Mutating a nanobody against dTDP-4-dehydrorhamnose 3,5-epimerase

A glutamate in a surface loop was the landmark of this site on bacterial dTDP-4-dehydrorhamnose 3,5-epimerase, since every CDR of the starting nanobody reached it. None of these binders was made or assayed, so all structures and binding effects are predictions.

Target sequence: MKFLPTPLNGAYTIELEKRGDDRGFFARFFCEKEFAQAGLETRFVQINTSLSGKKGTLRGMHYQLPPAAEVKVVRCLRGALYDVIVDLRAGSPSFGKWFGAELSAENRTMMYVPRGFAHGFVTLTDDVEALYLVSAFYAPEAERGARWNDPAIGIEWPVEPAELSDKDRNWPDLDPQFHGFELMRGA

Starting nanobody: QVQLQESGGGLVQAGGSLRLSCAASGNTISNYRVGWYRQAPGKERELVASISITGITNYADSVKGRFTISRDNAKNTVYLQMNSLKPEDTAVYYCAAREVIRIGGNYYNLGDDYYWGQGTQVTVSS

Predicted starting complex, target first:
């Protein structure tokens, strides 16, 4: 795997290294040794999948508080989505800054989302299937979010969202005293 | 480097309308997220409306349904249509642009550099 730094320190895009012949290709999309050599989290406790039926479905911007703070590795298995991360680490020089990338079945690119980031996406096609490796269990009491269209963050979405949950419509705007949190691992 | 000039301000009666223009030069506005801000005397500058490079808009609650932001990339200009004006809309209005950088289909905005216009006065009398 190739680990490509983003402008947000600690966040990466991950490109597969394919080995192929006339039948197709083989590639690893997770390897404990390669992740460890890159200084990345290696302990993932859940692997989740989601299906979003309608183009323009937006999910986010989500995170969990310590001790349930999580690393995510995000992949699109079917269709295409635009994946966005927002740095919410207290004291970070990039606090409130964002990075976005297209993840698709065609490009097989993954996003490595460190602890202290909010994560979300908008679907670029119908019938998008996303896969997530996560380093912490879902903890509803620790779940938080930032508003997808908060002008202080200024995320540049490639399509206008057509569908969001009520929860995702109603996350608060960026507030450093509410959203900033310590970069310590949770229990 | 983009340079911005506002126009279209003035004196208007309550309930009236004005259209502000933010004309860009020195670079194309198409690569910039643009916002309209206002500052009344003794108050902090506040965001009124913003428009993304793809045309997605956002509005302050105080102006929703009355103001409309739009962009015309062919004319290198962003507009703020202000309807049903109230005395509390009285302020100096500024446009500001932040560059959105695209690399291989990825977008990011990590610069804190805002490119501000000089401002245009809007005065709403009752």

Numbering is sequential along each chain, with no antibody scheme. The binder's Arg33, in CDR1, formed a salt bridge with that glutamate, Glu156, hydrogen-bonded to the backbone of target Ile155 and lay against Gly154. CDR2 followed the same loop, framework Leu47 rested on target Pro151, and Asp112 in CDR3 paired with target Lys97. Each round mutated the best design so far, called the reference, and was judged against it.

Round 1 tried Tyr107Asn/Tyr108Thr in CDR3, and predicted affinity fell. The tyrosines had only brushed the target's strands, around Tyr82, Trp98, Phe99 and Gly100. With small polar residues replacing them, the binder could not be placed reliably. Side-chain bulk may have mattered even at this loose contact, although the mutations were not tested separately.

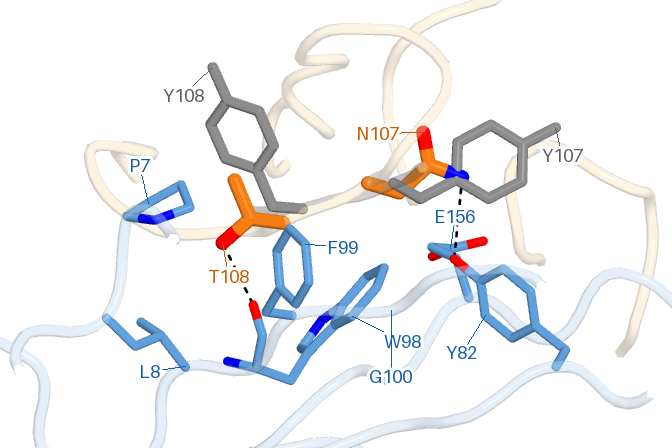
Tyr107Asn/Tyr108Thr near target Tyr82, Trp98 and Phe99, with old side chains gray, new ones orange and target residues blue. Only one of the repeated predictions is pictured each time, with dashes for its possible hydrogen bonds; the discussion ignores those that don't recur across predictions.

In round 2, Tyr107His lowered predicted affinity sharply. Histidine kept a ring where tyrosine had grazed target Tyr82, Phe99 and Gly100, but it is smaller and more polar, and no dependable binding mode emerged. Such faint original contacts did not explain so large a loss.

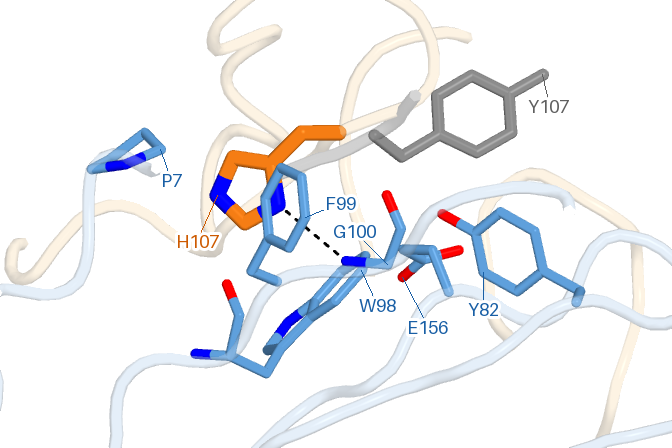
Tyr107His beside target Tyr82, Phe99 and Gly100.

Round 3 put Arg98Tyr at the base of CDR3, and predicted affinity dropped steeply. The arginine had scarcely reached target Ala152, yet the variant's position on the target was uncertain. An indirect role, perhaps in shaping CDR3 or supplying positive charge, was plausible but unproven.

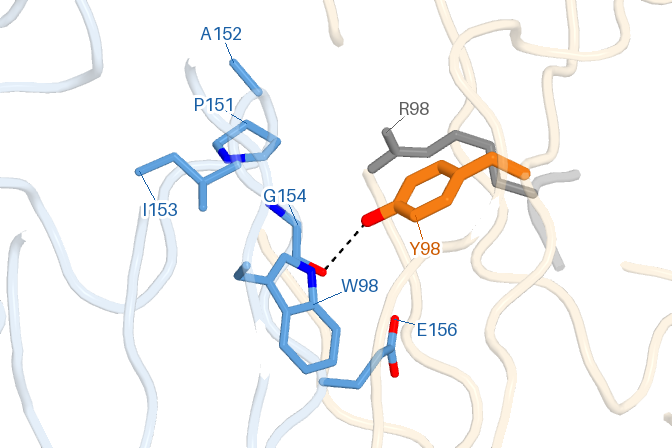
Arg98Tyr with target Pro151, Ala152 and Ile153.

Arg33Gly/Asn58Thr, in round 4, brought a large fall in predicted affinity. Glycine had no side chain to replace the arginine's bonds to target Glu156 and Ile155, while the CDR2 mutation altered a residue resting on target Pro151. The complex could not be modelled with confidence. Losing the arginine seemed the likelier cause, but this pair could not establish that.

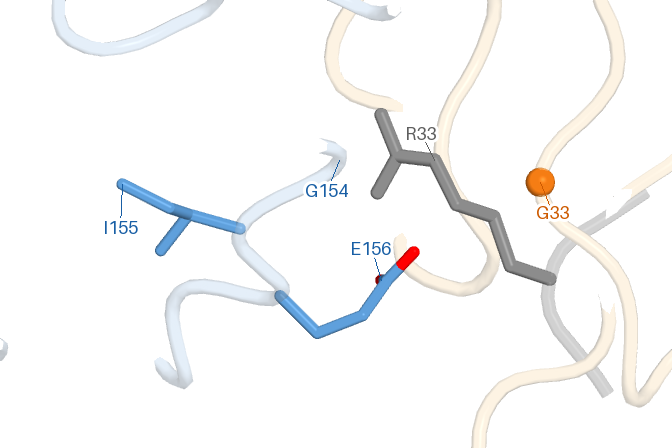
Arg33Gly at target Gly154, Ile155 and Glu156.

Round 5 combined Arg33Tyr/Leu110Ile, and predicted affinity fell heavily. Tyrosine offered bulk but no positive charge for target Glu156, and isoleucine moved the branch point of a CDR3 side chain that had lightly touched target Lys97 and Trp98. No trustworthy pose resulted, and the starting design remained the reference.

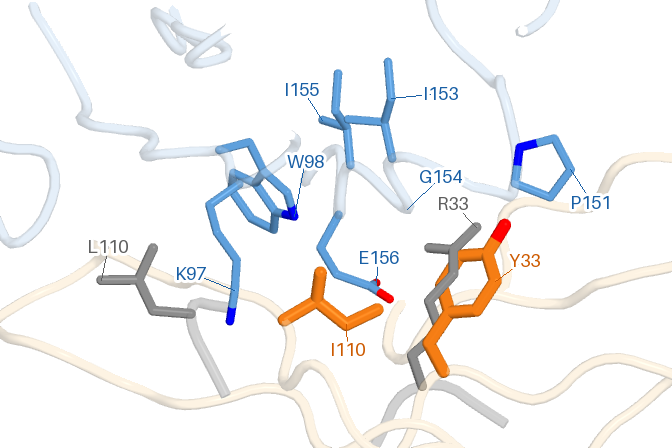
Arg33Tyr/Leu110Ile among target Lys97, Trp98, Gly154 and Glu156.

Round 6 tried Tyr107Arg/Tyr108Trp, and predicted affinity rose sharply. Where the tyrosines had skimmed the surface, Arg107 hydrogen-bonded to the backbone of target Pro5 and lay against Thr13 and Phe99. Trp108 settled against target Tyr82 and Trp98, its backbone bonding to that of Gly100. Nearby, binder Ile103 gained contact with target Phe99, and binder Asn106 formed a main-chain hydrogen bond with target Glu102.

The broad indole probably suited the aromatic patch, while the long arginine could reach a backbone carbonyl, together seating CDR3 along the target strand. The credit belonged to the pair, and both were carried forward in the new reference.

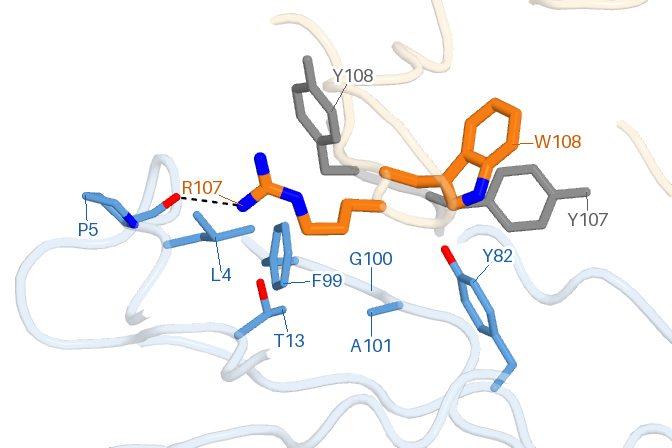
Tyr107Arg/Tyr108Trp with target Pro5, Thr13, Tyr82, Phe99 and Gly100, the old binder overlaid on the new pose.

With Arg33Pro/Leu110Phe in round 7, predicted affinity fell a long way. Leu110 by now sat against target Trp98 and Gly154, where a phenyl ring may have been too bulky. Proline could reproduce none of the arginine's polar bonds to the Glu156 loop. Either change could have explained the lack of a convincing pose.

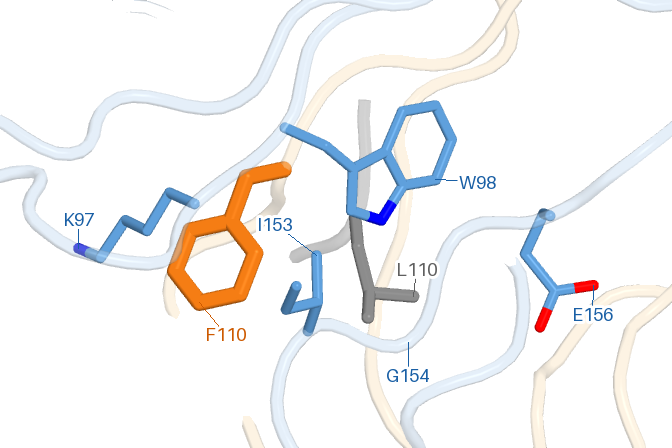
Leu110Phe near target Trp98 and Gly154, the variant overlaid on the earlier design's pose.

Round 8 tested Asn106Ile in CDR3, which cut predicted affinity severely. Isoleucine lay against target Phe99 and Ala101, but the hydrogen bonds to the Glu102 backbone vanished. Binder Ile103 also lost target Phe99, and binder Arg107 lost its packing against Thr13. The branched, nonpolar side chain apparently shifted the loop, and its new hydrophobic contacts did not compensate.

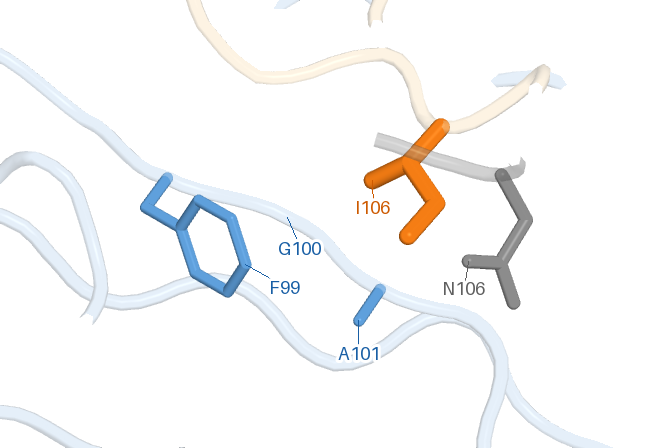
Asn106Ile by target Phe99, Gly100 and Ala101, the old binder overlaid on the new pose.

Arg33Lys came in round 9, and the fall in predicted affinity was large. Lysine preserved the charge facing target Glu156, yet the binder no longer had a well-defined placement. This mutation isolated position 33 and suggested that charge alone was insufficient. Arginine's flat guanidinium group can engage a carboxylate and a backbone carbonyl together, a geometry lysine matches poorly.

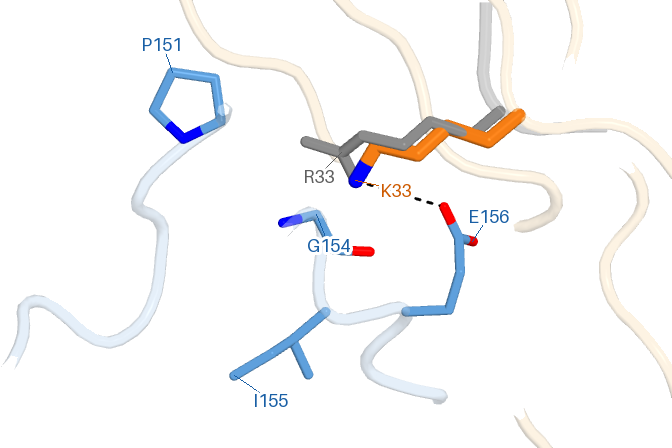
Arg33Lys facing target Gly154, Ile155 and Glu156.

Round 10 paired Thr57Asn/Asn109Asp, and predicted affinity fell markedly. Thr57 in CDR2 had made no lasting target contact, and Asn109 in CDR3 only grazed target Pro7 and Trp98. The variant's pose was unresolved, so contacts gave no explanation, though a negative charge beside those nonpolar rings may have been costly.

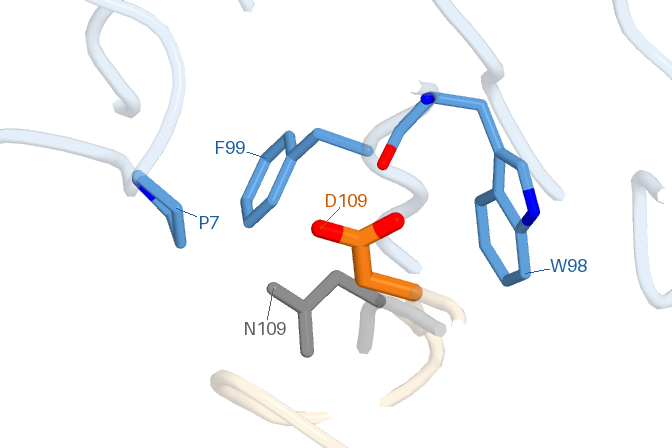
Asn109Asp near target Pro7, Trp98 and Phe99, the variant overlaid on the earlier design's pose.

In round 11, Arg33Ser/Ser52Arg sent predicted affinity far down. Ser52 in CDR2 had hardly touched target Glu156, whereas Arg52 leaned on it and took over the hydrogen bond to the Ile155 backbone. Ser33 hydrogen-bonded to Glu156, but the salt bridge was gone. Binder Ile53 and Ile56 also lost packing against target Glu156 and Trp148, respectively. A relocated arginine seemed to do only part of the job.

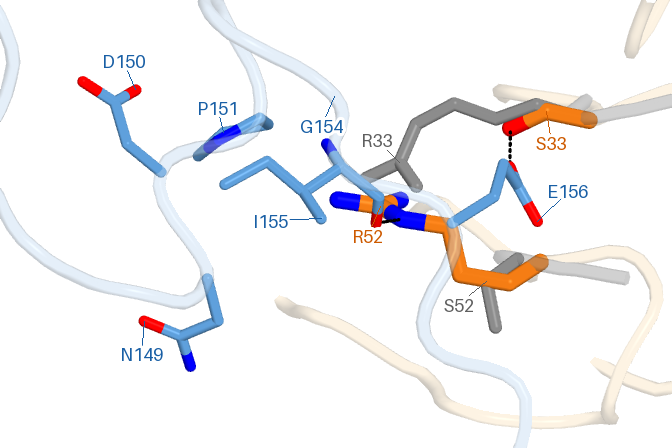
Arg33Ser/Ser52Arg around target Gly154, Ile155 and Glu156.

Round 12 tested Ile53Lys in CDR2, and predicted affinity rose. The backbone hydrogen bond to target Glu156 persisted, while the isoleucine's packing against that residue disappeared, so the contacts did not account for the gain. Lysine may have offered longer-range attraction to the acidic loop, or tolerated solvent better, but no new salt bridge appeared. Lys53 joined Arg107 and Trp108 in the reference.

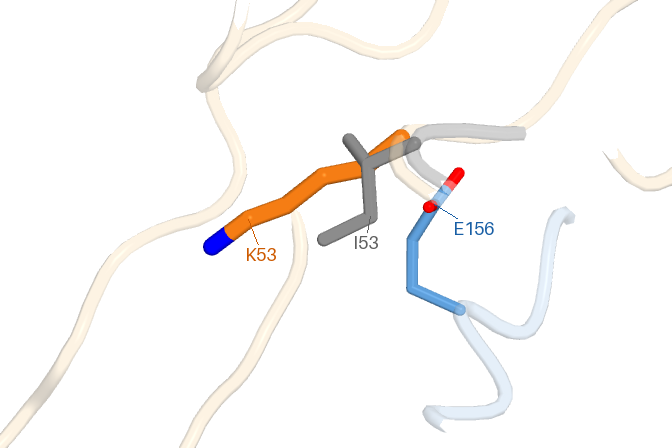
Ile53Lys next to target Glu156.

Asn58Thr/Asn109Trp lowered predicted affinity in round 13. Threonine retained the asparagine's hydrogen bond to the target Asn149 backbone and its contact with Pro151. Trp109 pressed against target Pro7 and Phe99, but binder Asn106 stopped packing against Glu102. The added bulk may have disturbed the seating of CDR3, although a cost from Thr58 could not be excluded.

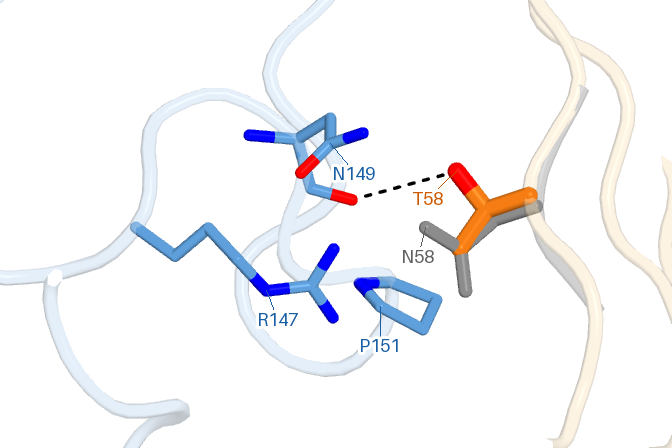
Asn58Thr with target Arg147, Asn149 and Pro151.

Round 14 introduced Ser52Ile/Asn109Ser, and predicted affinity dropped greatly. Both positions went from glancing contacts to definite ones, Ile52 against target Glu156 and Ser109 bonding to the target Trp98 backbone. However, binder Arg33 lost its salt bridge and packing with Glu156 while gaining a bond to the Pro151 backbone, and binder Ile56 lost target Trp157. As in round 11, a larger residue at 52 may have crowded the glutamate.

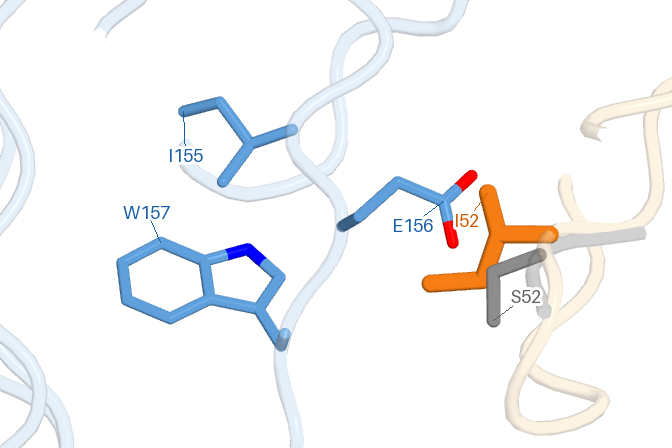
Ser52Ile beside target Ile155, Glu156 and Trp157.

For Arg107Met/Leu110Ala in round 15, predicted affinity fell steeply. Methionine touched target Phe99 and Ala101 but could not donate the arginine's hydrogen bonds to Pro5 and Thr13. Alanine still reached target Trp98 but no longer Gly154. Binder Arg33 and Thr54 also lost packing against target Glu156 and Pro158, respectively, suggesting that the loosening spread beyond CDR3.

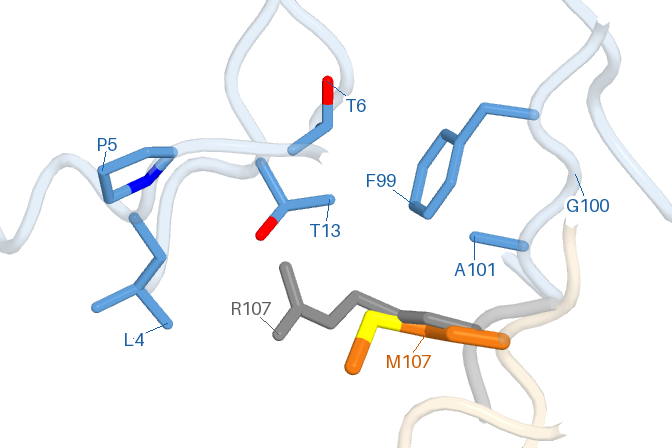
Arg107Met among target Pro5, Thr13, Phe99 and Ala101.

Round 16 made Leu110Glu, with a large drop in predicted affinity. Leucine had covered target Trp98 and Gly154, and with glutamate there the binder found no reliable placement. A carboxylate was probably unwelcome on this nonpolar surface, particularly with target Glu156 nearby.

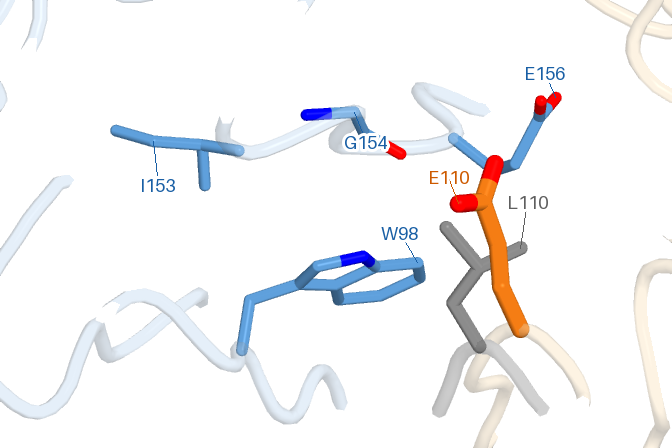
Leu110Glu near target Trp98, Gly154 and Glu156.

The best design overall was the round 12 reference, carrying Ile53Lys/Tyr107Arg/Tyr108Trp. Its modelled interface was confident, and its predicted affinity was far above that of the start.

Final nanobody: QVQLQESGGGLVQAGGSLRLSCAASGNTISNYRVGWYRQAPGKERELVASISKTGITNYADSVKGRFTISRDNAKNTVYLQMNSLKPEDTAVYYCAAREVIRIGGNRWNLGDDYYWGQGTQVTVSS

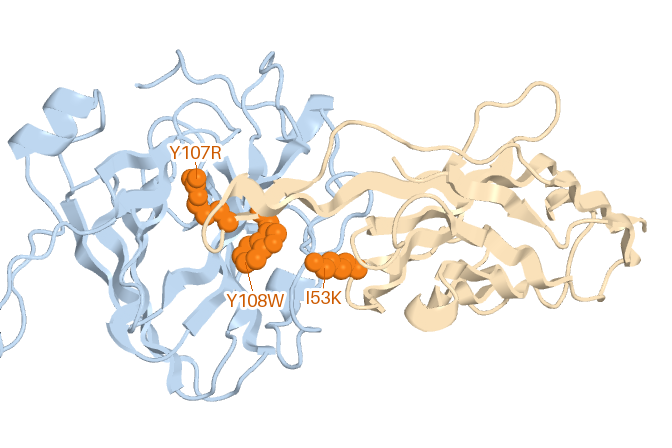
The final complex, with the target pale blue, the binder pale orange and the side chains changed by Ile53Lys/Tyr107Arg/Tyr108Trp as orange spheres.

For this target, the predictions favored a binder that held both the Glu156 loop and the neighboring aromatic strands. On the loop side, that meant arginine at binder position 33, where even lysine fell short, lysine over isoleucine at 53, and probably a small residue at 52. Along the strands, they favored Arg107 and Trp108 together, a long hydrogen-bond donor beside a large aromatic ring, supported by asparagine at 106 for the target backbone and nonpolar leucine at 110 against target Trp98. They argued against replacing binder Arg98 with tyrosine, putting an acid at 110, or adding hydrophobic contacts at the expense of the salt bridge to Glu156 or the backbone hydrogen bonds of CDR3.